User: One tyrosine stands out on the flagellar rod protein FlgB: a broad ring with a hydroxyl, on a helical surface of mostly small or greasy residues. I have an 83-residue minibinder modelled against that surface, and I'd like to know which changes improve it.
Target, FlgB from a Thermoleophilia bacterium: MELFDTSFKALDAALGAAGKRQQVLANNLANVNTPGYKREDVKFDGVLAKALAAAKSGDSAALNHLSPSVETDSQAVAMRADGNSVDVDQEMAYVAENNIRYNALVQLAQKKLDTLKYVISDGRR
Starting binder: MKEYKKEVKRFLNIIKEHLKNVKQQFKAQDKVFERIKKRAKKNPKELLKFIFFLYLLYAAKEQESSLEELLKNLKKAIKKAKK

Modelled complex:
């Protein structure tokens, strides 16, 4: 149950990060015509790295304060005369990537439920 | 069995919260979409932005549908655990 609890907390954090990223990407697109706007993004790799570390160590308490960070994308280059760093084509690629990730996380959640059902059924013979 | 039921209920509550957040996000994006749609009717350059925002709405709806299916399965699991 400890390993299962850590897995649920990691999944919760990952779903939250992907959900927050959807909001941030939508806001970037909404500001595509805002002069000087600098795109923001969610640092998803940090959330995933912390979740993996907690799973390896069995330290589920480390996941209790895990939250995604929204940051200006310092790697984004303003290619537009108005200083806006939003590239619509690239932003749509991020939306597609995030949607695939979100759905994969939901499928992983479904598999965790199926695994729990299987373990309980096998243990009850 | 008591631990199984407790863990599935925790999972249910987590998924309910994510579903609530996705629904709120859809409402916010839908309002922005309507404004972009009006601009696209007046300016062909805005048509690509309208199409991109339409995809954004589809992504949000797909996320909502995925969570609703998982929520349905969690509710079934809780009912089976009562027997």
């Amino acid at each position: 149950m400890e390993l299962f609890d850590t897995s649920f907390k990691a999944l919760d954090a990952a779903l939250g990060a992907a959900g927050k990223r959807q909001q941030v990407l939508a806001n970037n697109l909404a500001n595509v015509n805002t002069p000087g706007y600098k795109r923001e993004d969610v640092k998803f790799d940090g959330v995933l790295a912390k979740a993996l570390a907690a799973a390896k160590s069995g330290d589920s308490a480390a996941l209790n304060h895990l939250s995604p960070s929204v940051e200006t994308d310092s790697q984004a280059v303003a290619m537009r005369a108005d200083g806006n760093s939003v590239d619509v084509d690239q932003e749509m690629a991020y939306v597609a990537e995030n949607n695939i990730r979100y759905n994969a996380l939901v499928q992983l959640a479904q598999k965790k439920l199926d695994t729990l059902k299987y373990v309980i059924s096998d243990g009850r013979r | 069995m008591k631990e199984y039921k407790k863990e599935v209920k925790r999972f249910l509550n987590i998924i309910k919260e994510h579903l609530k957040n996705v629904k709120q996000q859809f409402k916010a994006q839908d309002k922005v979409f309507e404004r972009i749609k009006k601009r696209a009717k007046k300016n062909p350059k805005e048509l690509l932005k309208f199409i991109f925002f339409l995809y954004l709405l589809y992504a949000a709806k797909e996320q909502e549908s995925s969570l609703e299916e998982l929520l349905k399965n969690l509710k079934k699991a809780i009912k089976k655990a009562k027997k």

Expert: That tyrosine is the target's Tyr102. In the model, the binder's Leu67 and Gln63 lie against it, both on helix 2, while helix 1 runs along the target's Phe8, Asp12 and Leu15. The structures and every effect on binding here are computed by a structure prediction model; nothing has been measured.

User: Start near that ring. Binder Val22, on helix 1, only grazes the target's Tyr102. Does the mutant with tyrosine in place of Val22 lose affinity for the target?

Expert: Yes, a loss of affinity is predicted, so the starting design stays the current lead. Tyr22 does reach the target's Gly19 and Tyr102, but binder Gln29, Phe53 and Tyr55 lose contacts with Ala26, Ala30 and Ala96. The bulkier ring probably disturbs its neighbours.

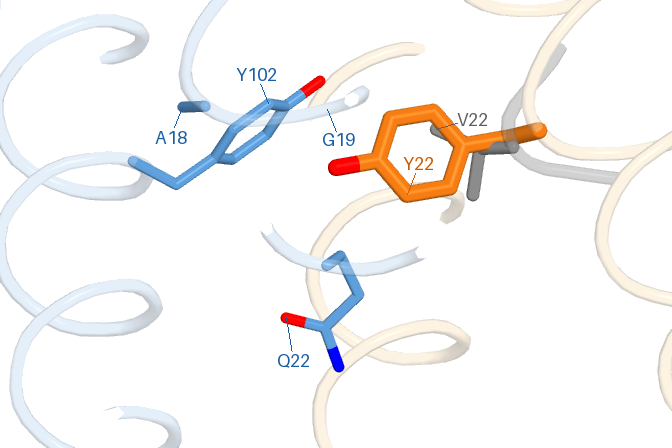
Tyrosine in place of binder Val22 near the target's Gly19, Gln22 and Tyr102, with the old side chain gray, the new one orange and target residues blue. These views use one predicted model apiece and draw its polar contacts as dashes; some don't hold up in repeat predictions, and the text doesn't count them.

User: Next, a double mutant: aspartate in place of Met1, which touches the target's Arg124, and glutamine in place of Leu56, which sits on helix 2 against Ala26, Leu29 and Val95. Does it enhance binding?

Expert: No, it is predicted to reduce binding, and neither substitution is kept. The binder shifts on the target. Asp1 only skims Ile120, and Gln56 touches Ala96 instead of its old greasy neighbours. A polar side chain likely suits that pocket poorly, though the pair can't be separated.

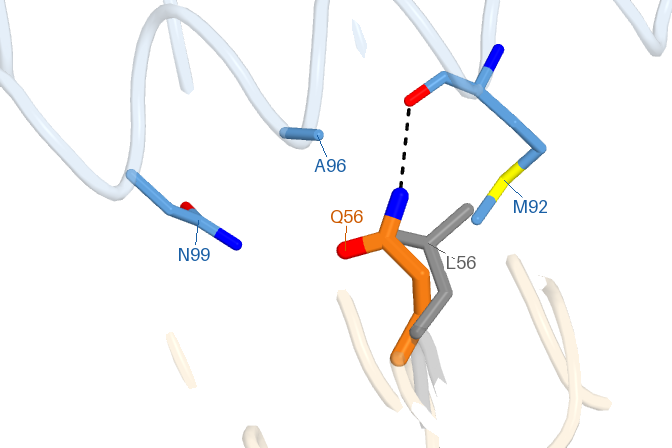
Glutamine in place of binder Leu56, with the target's Met92, Ala96 and Asn99.

User: Binder Phe52, on helix 2, packs against the target's Val88 and Met92. Is tyrosine in place of Phe52 something I'd regret ordering, binding-wise?

Expert: Not really; predicted binding is about unchanged, and the current lead keeps Phe52. Tyr52 holds both contacts and adds a hydrogen bond to the target's Asp89. Perhaps the cost of burying a hydroxyl cancels that gain, but the contacts don't settle it.

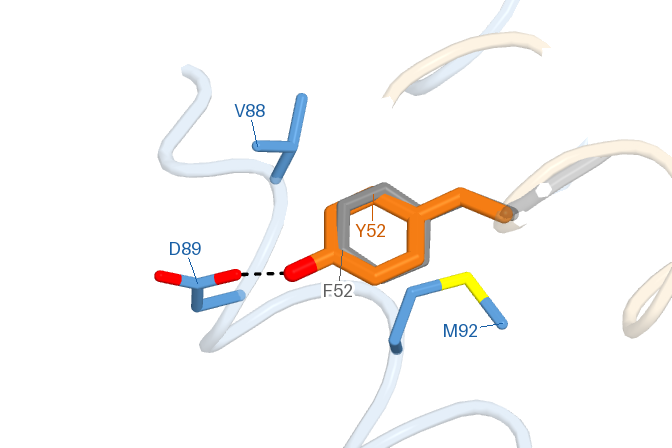
Tyrosine in place of binder Phe52, beside the target's Val88, Asp89 and Met92.

User: Now helix 1: tryptophan in place of His18, which hydrogen-bonds the target's Asp12 and packs on Leu15, together with asparagine in place of Gln29, which touches Ala26. Does this mutant lose affinity?

Expert: Yes, by a wide margin in the prediction, and the lead is unchanged. The model finds no reliable placement, so there are no new contacts to read. Tryptophan may simply be too big for histidine's place, but the blame could be shared with Asn29.

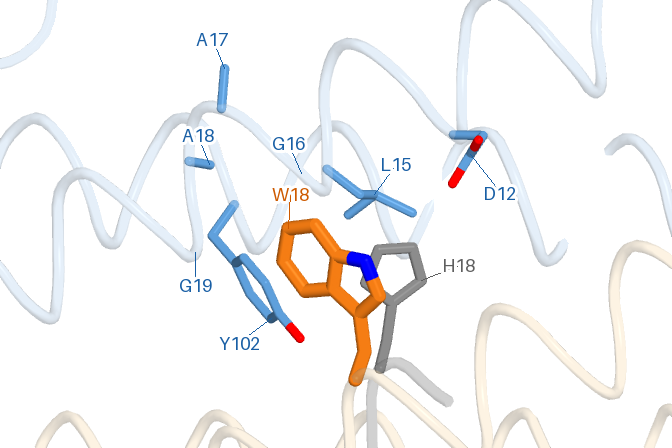
Tryptophan in place of binder His18, near the target's Asp12, Leu15 and Tyr102.

User: Two lightly placed residues, then. Glu3 grazes the target's Met1, and Ala60, on helix 2, grazes Gln22. Does proline in place of Glu3 with glutamate in place of Ala60 enhance binding?

Expert: No, binding is predicted to be about unaltered, and neither substitution is carried forward. Pro3 now rests on the target's Met1 and Glu60 on Gln22, while binder Phe53 lets go of Ala30. Those small exchanges plausibly balance out.

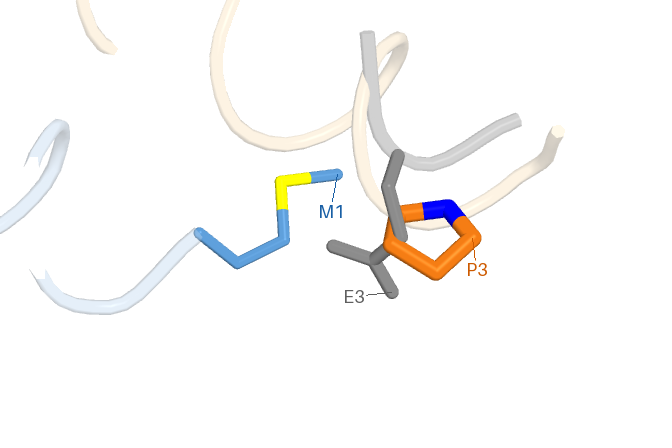
Proline in place of binder Glu3, beside the target's Met1.

User: Back to the target's Tyr102, which binder Leu67 packs against. Is phenylalanine in place of Leu67, alongside isoleucine in place of Val32, which brushes Ala30, something I'd regret ordering?

Expert: Probably; predicted binding gets much worse, and the lead stands. No trustworthy pose emerges to show why. Both new side chains are larger, so crowding is a fair guess, without saying which one matters.

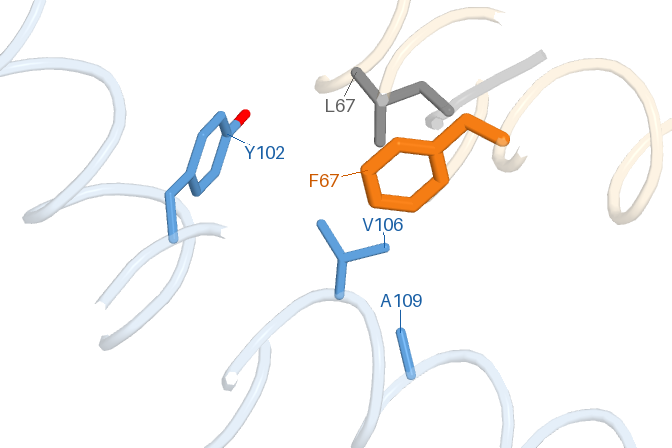
Phenylalanine in place of binder Leu67, near the target's Tyr102, Val106 and Ala109.

User: One turn of helix away, Ser66 hydrogen-bonds the target's Asn103 and touches Val106. Does the mutant with aspartate in place of Ser66 and leucine in place of Met1, which touches Arg124, lose affinity?

Expert: Yes, a large loss is predicted, and both substitutions are dropped. The binding pose is again too uncertain to give contacts. A negative charge beside greasy Val106 is a likely problem, but Leu1 can't be excluded.

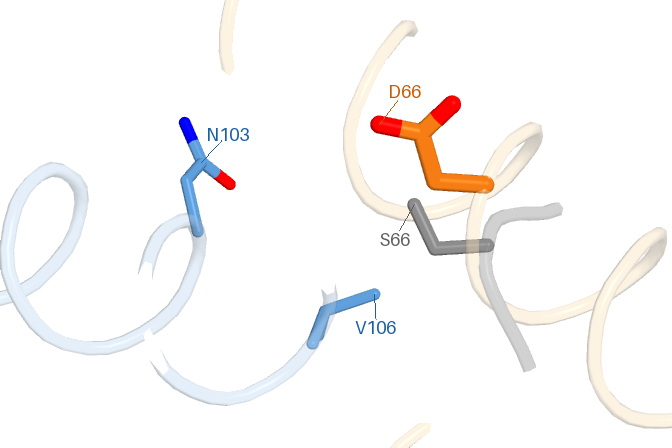
Aspartate in place of binder Ser66, near the target's Asn103 and Val106.

User: Tyr55, on helix 2, packs on the target's Met92, Val95 and Ala96. Does methionine there, with glutamine in place of Ile15, which grazes the target's Leu15, enhance binding?

Expert: No, it is predicted to reduce binding, so the lead remains. Gln15 gains a hydrogen bond to Tyr102, but Met55 holds nothing steadily. The binder shifts: Arg10 forms a salt bridge with Asp12, while His18 trades Asp12 and Leu15 for Gln22 and Tyr102. Losing the aromatic contact at 55 may outweigh the new polar ones.

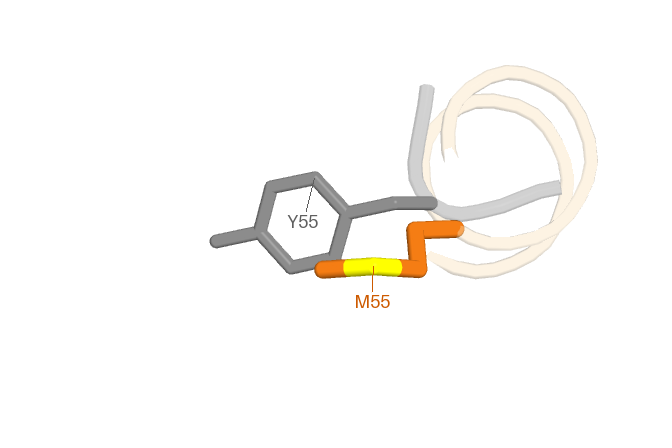
Methionine in place of binder Tyr55, with the old binder laid onto the new pose.

User: Binder Phe11, on helix 1, packs on the target's Phe8, Leu11 and Ala109. Is leucine in place of Phe11 something I'd regret ordering?

Expert: No, it is predicted to improve binding, and as a lone substitution it earns the credit. Leu11 becomes part of the current lead. It keeps the target's Phe8 and Ala109 but gives up Leu11. Nearby, binder Tyr4 reaches Lys117, Glu7 reaches Leu116 and Val8 reaches Leu113. The slimmer side chain probably lets helix 1 sit closer.

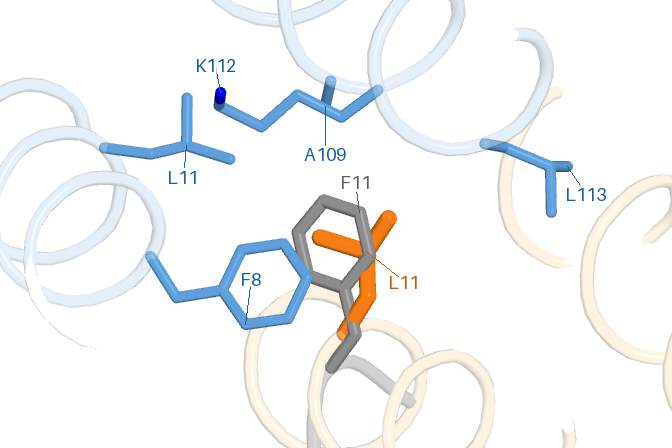
Leucine in place of binder Phe11, among the target's Phe8, Leu11, Ala109 and Leu113.

User: On that lead, take phenylalanine in place of Ala60, which grazes the target's Gln22, and glutamate in place of Lys80, which touches nothing on the target. Does this mutant lose affinity?

Expert: No, it is predicted to gain affinity, and both substitutions join the lead. Phe60 packs on the target's Gln22 and Ala26, and binder Arg35 hydrogen-bonds the backbone of Ala30. Some contacts go, including Phe53's with Leu29. Phe60's added greasy surface is the likelier cause, since Glu80 still touches nothing, but the two aren't tested apart.

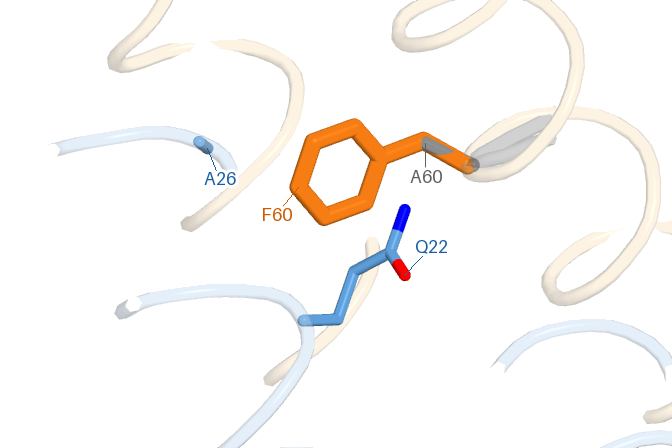
Phenylalanine in place of binder Ala60, beside the target's Gln22 and Ala26.

User: Leu56 still packs on the target's Ala26, Leu29 and Val95, and Ala59 on Asn99. Does phenylalanine in place of Leu56, with isoleucine in place of Ala59, enhance binding?

Expert: No, it is predicted to reduce binding, and the lead keeps Leu56 and Ala59. Phe56 holds its old contacts and adds Gln22, and Ile59 stays on Asn99. But binder Ser66 loses Asn103 and Val106, and Leu67 loses Val106. The extra bulk may be pushing that stretch of helix 2 away.

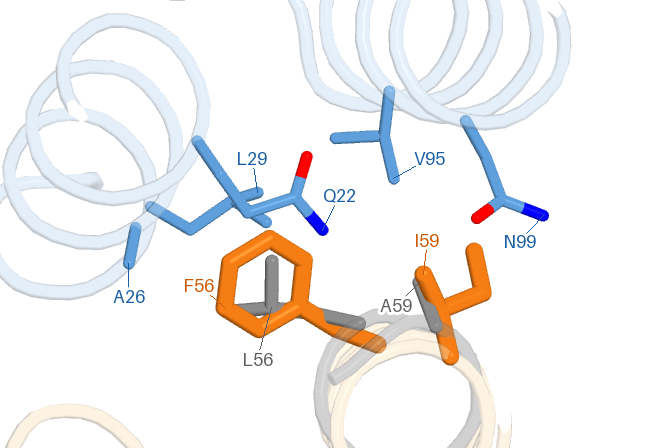
Phenylalanine in place of binder Leu56 and isoleucine in place of Ala59, near the target's Ala26, Leu29, Val95 and Asn99.

User: Arg10, on helix 1, packs on the target's Phe8 and forms a salt bridge with Asp5. Is alanine there, with tryptophan in place of Gln29, which now only grazes Ala26, something I'd regret ordering?

Expert: Probably; predicted binding gets worse, and neither substitution stays. Trp29 covers the target's Gln22, Ala26, Leu29 and Val95, yet Ala10 keeps only Phe8, and binder Glu46 and Lys49 lose their hydrogen bonds to Asn33. The missing charge pair with Asp5 may contribute, though Trp29 could be what unsettles the Asn33 end.

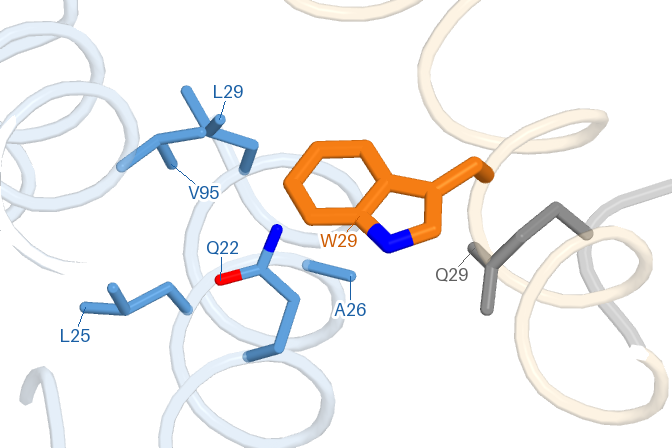
Tryptophan in place of binder Gln29, near the target's Gln22, Ala26, Leu29 and Val95.

User: Binder Gln25, on helix 1, rests on the target's Gln23. Does the mutant with glycine in place of Gln25 lose affinity?

Expert: No, affinity is predicted to be about preserved, though the lead keeps Gln25. Gly25 has no side chain and touches nothing steadily, so that contact probably contributes little.

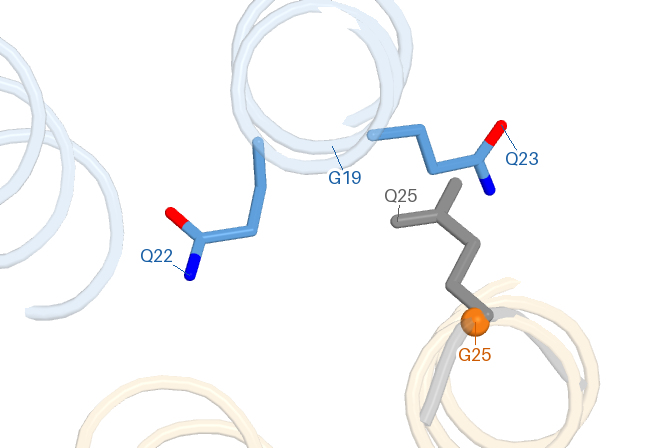
Glycine in place of binder Gln25, near the target's Gly19, Gln22 and Gln23.

User: What of tyrosine in place of Phe60, which packs on the target's Gln22 and Ala26, plus tyrosine in place of Met1, which now touches Ile120? Does that enhance binding?

Expert: No, it is predicted to reduce binding sharply, and the lead holds. Tyr1 stays on Ile120, but Tyr60 keeps Gln22 and loses Ala26. Binder Arg35 and Lys49 also lose their hydrogen bonds to Ala30's backbone and to Asn33. A hydroxyl may suit the spot by Ala26 poorly, but the contacts don't fully explain so large a drop.

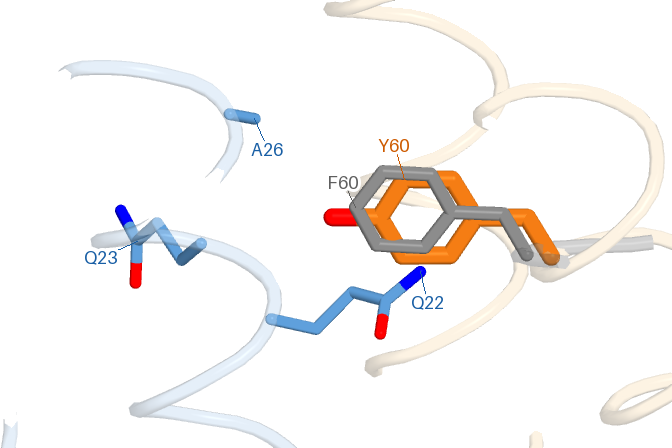
Tyrosine in place of binder Phe60, near the target's Gln22, Gln23 and Ala26.

User: Leu11 packs on the target's Phe8 and Ala109, and Leu67 on Tyr102 and Val106. Is histidine in place of Leu11, with alanine in place of Leu67, something I'd regret ordering?

Expert: Probably; predicted binding gets far worse, and both leucines stay. The model can't place this mutant dependably. One substitution brings polarity to a greasy spot and the other removes bulk, so either could hurt.

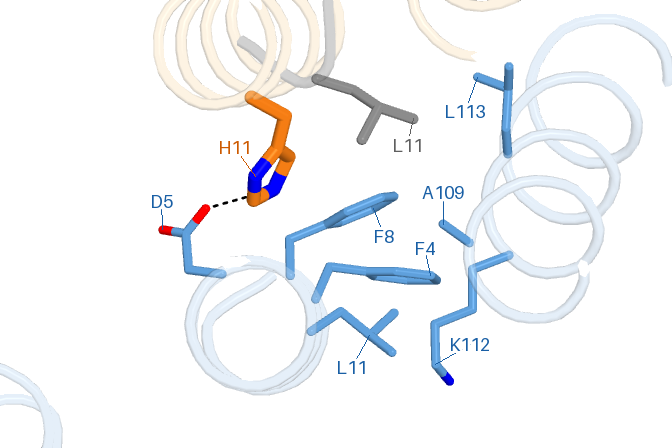
Histidine in place of binder Leu11, among the target's Phe8, Leu11, Ala109 and Leu113.

User: Then go larger: tryptophan in place of Leu67, with serine in place of Glu7, which touches the target's Phe8 and Leu116. Does this mutant lose affinity?

Expert: Yes, a large loss is predicted, and the lead stays as it was. Trp67 packs on Leu15, Tyr102, Val106 and Ala109 and hydrogen-bonds Tyr102. Ser7, however, keeps only Phe8, and binder Met1, Tyr4 and Val8 lose Ile120, Lys117 and Leu113. The large ring may be prying the far end of helix 1 loose, though Ser7 sits nearer those losses.

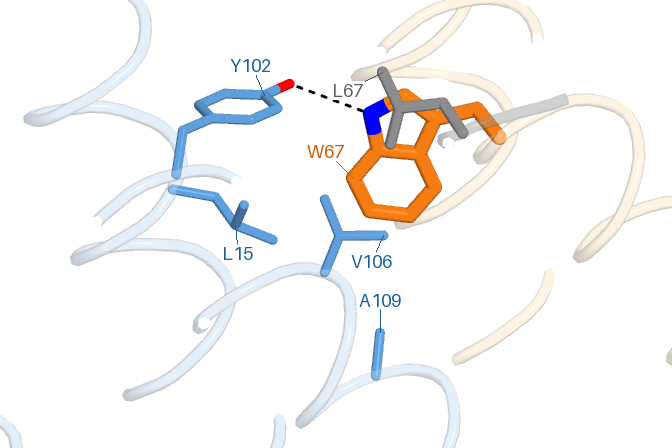
Tryptophan in place of binder Leu67, with the target's Leu15, Tyr102, Val106 and Ala109.

User: So which design comes out best, and what does this target want from a binder?

Expert: The best is the lead with Leu11, Phe60 and Glu80, predicted to bind far better than the start.
Final binder: MKEYKKEVKRLLNIIKEHLKNVKQQFKAQDKVFERIKKRAKKNPKELLKFIFFLYLLYAFKEQESSLEELLKNLKKAIKEAKK

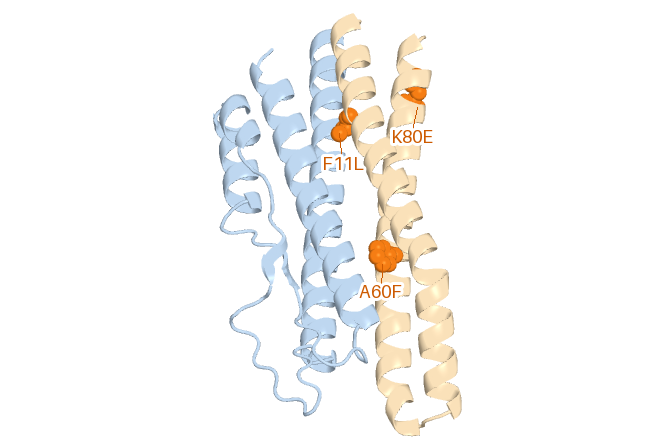
The whole final complex, target pale blue and binder pale orange, with the side chains that differ from the start as orange spheres.

On helix 1, the predictions favor a mid-sized greasy residue at 11, against the target's Phe8 and Ala109: leucine beats phenylalanine outright, and histidine fails in company. Arg10 pairs with Asp5 and His18 with Asp12, and the mutants that replace them do worse, always alongside a second change.

On helix 2, leucine looks best at 56 and 67. Glutamine and phenylalanine at 56, and alanine, phenylalanine and tryptophan at 67, all accompany losses, though never alone. Position 55 seems to want its aromatic ring against Met92 and Val95, while 52 accepts phenylalanine or tyrosine. At 60, phenylalanine over Gln22 and Ala26 is favored, glutamate is neutral and tyrosine appears in a poor mutant, all in pairs. Ser66, small and polar, suits Asn103.

What to avoid is bulk that earns its own contacts while its neighbours lose theirs, as with tyrosine at 22, and polar or charged groups set against greasy patches. A new contact is not a gain by itself: judge a substitution by what the whole interface keeps.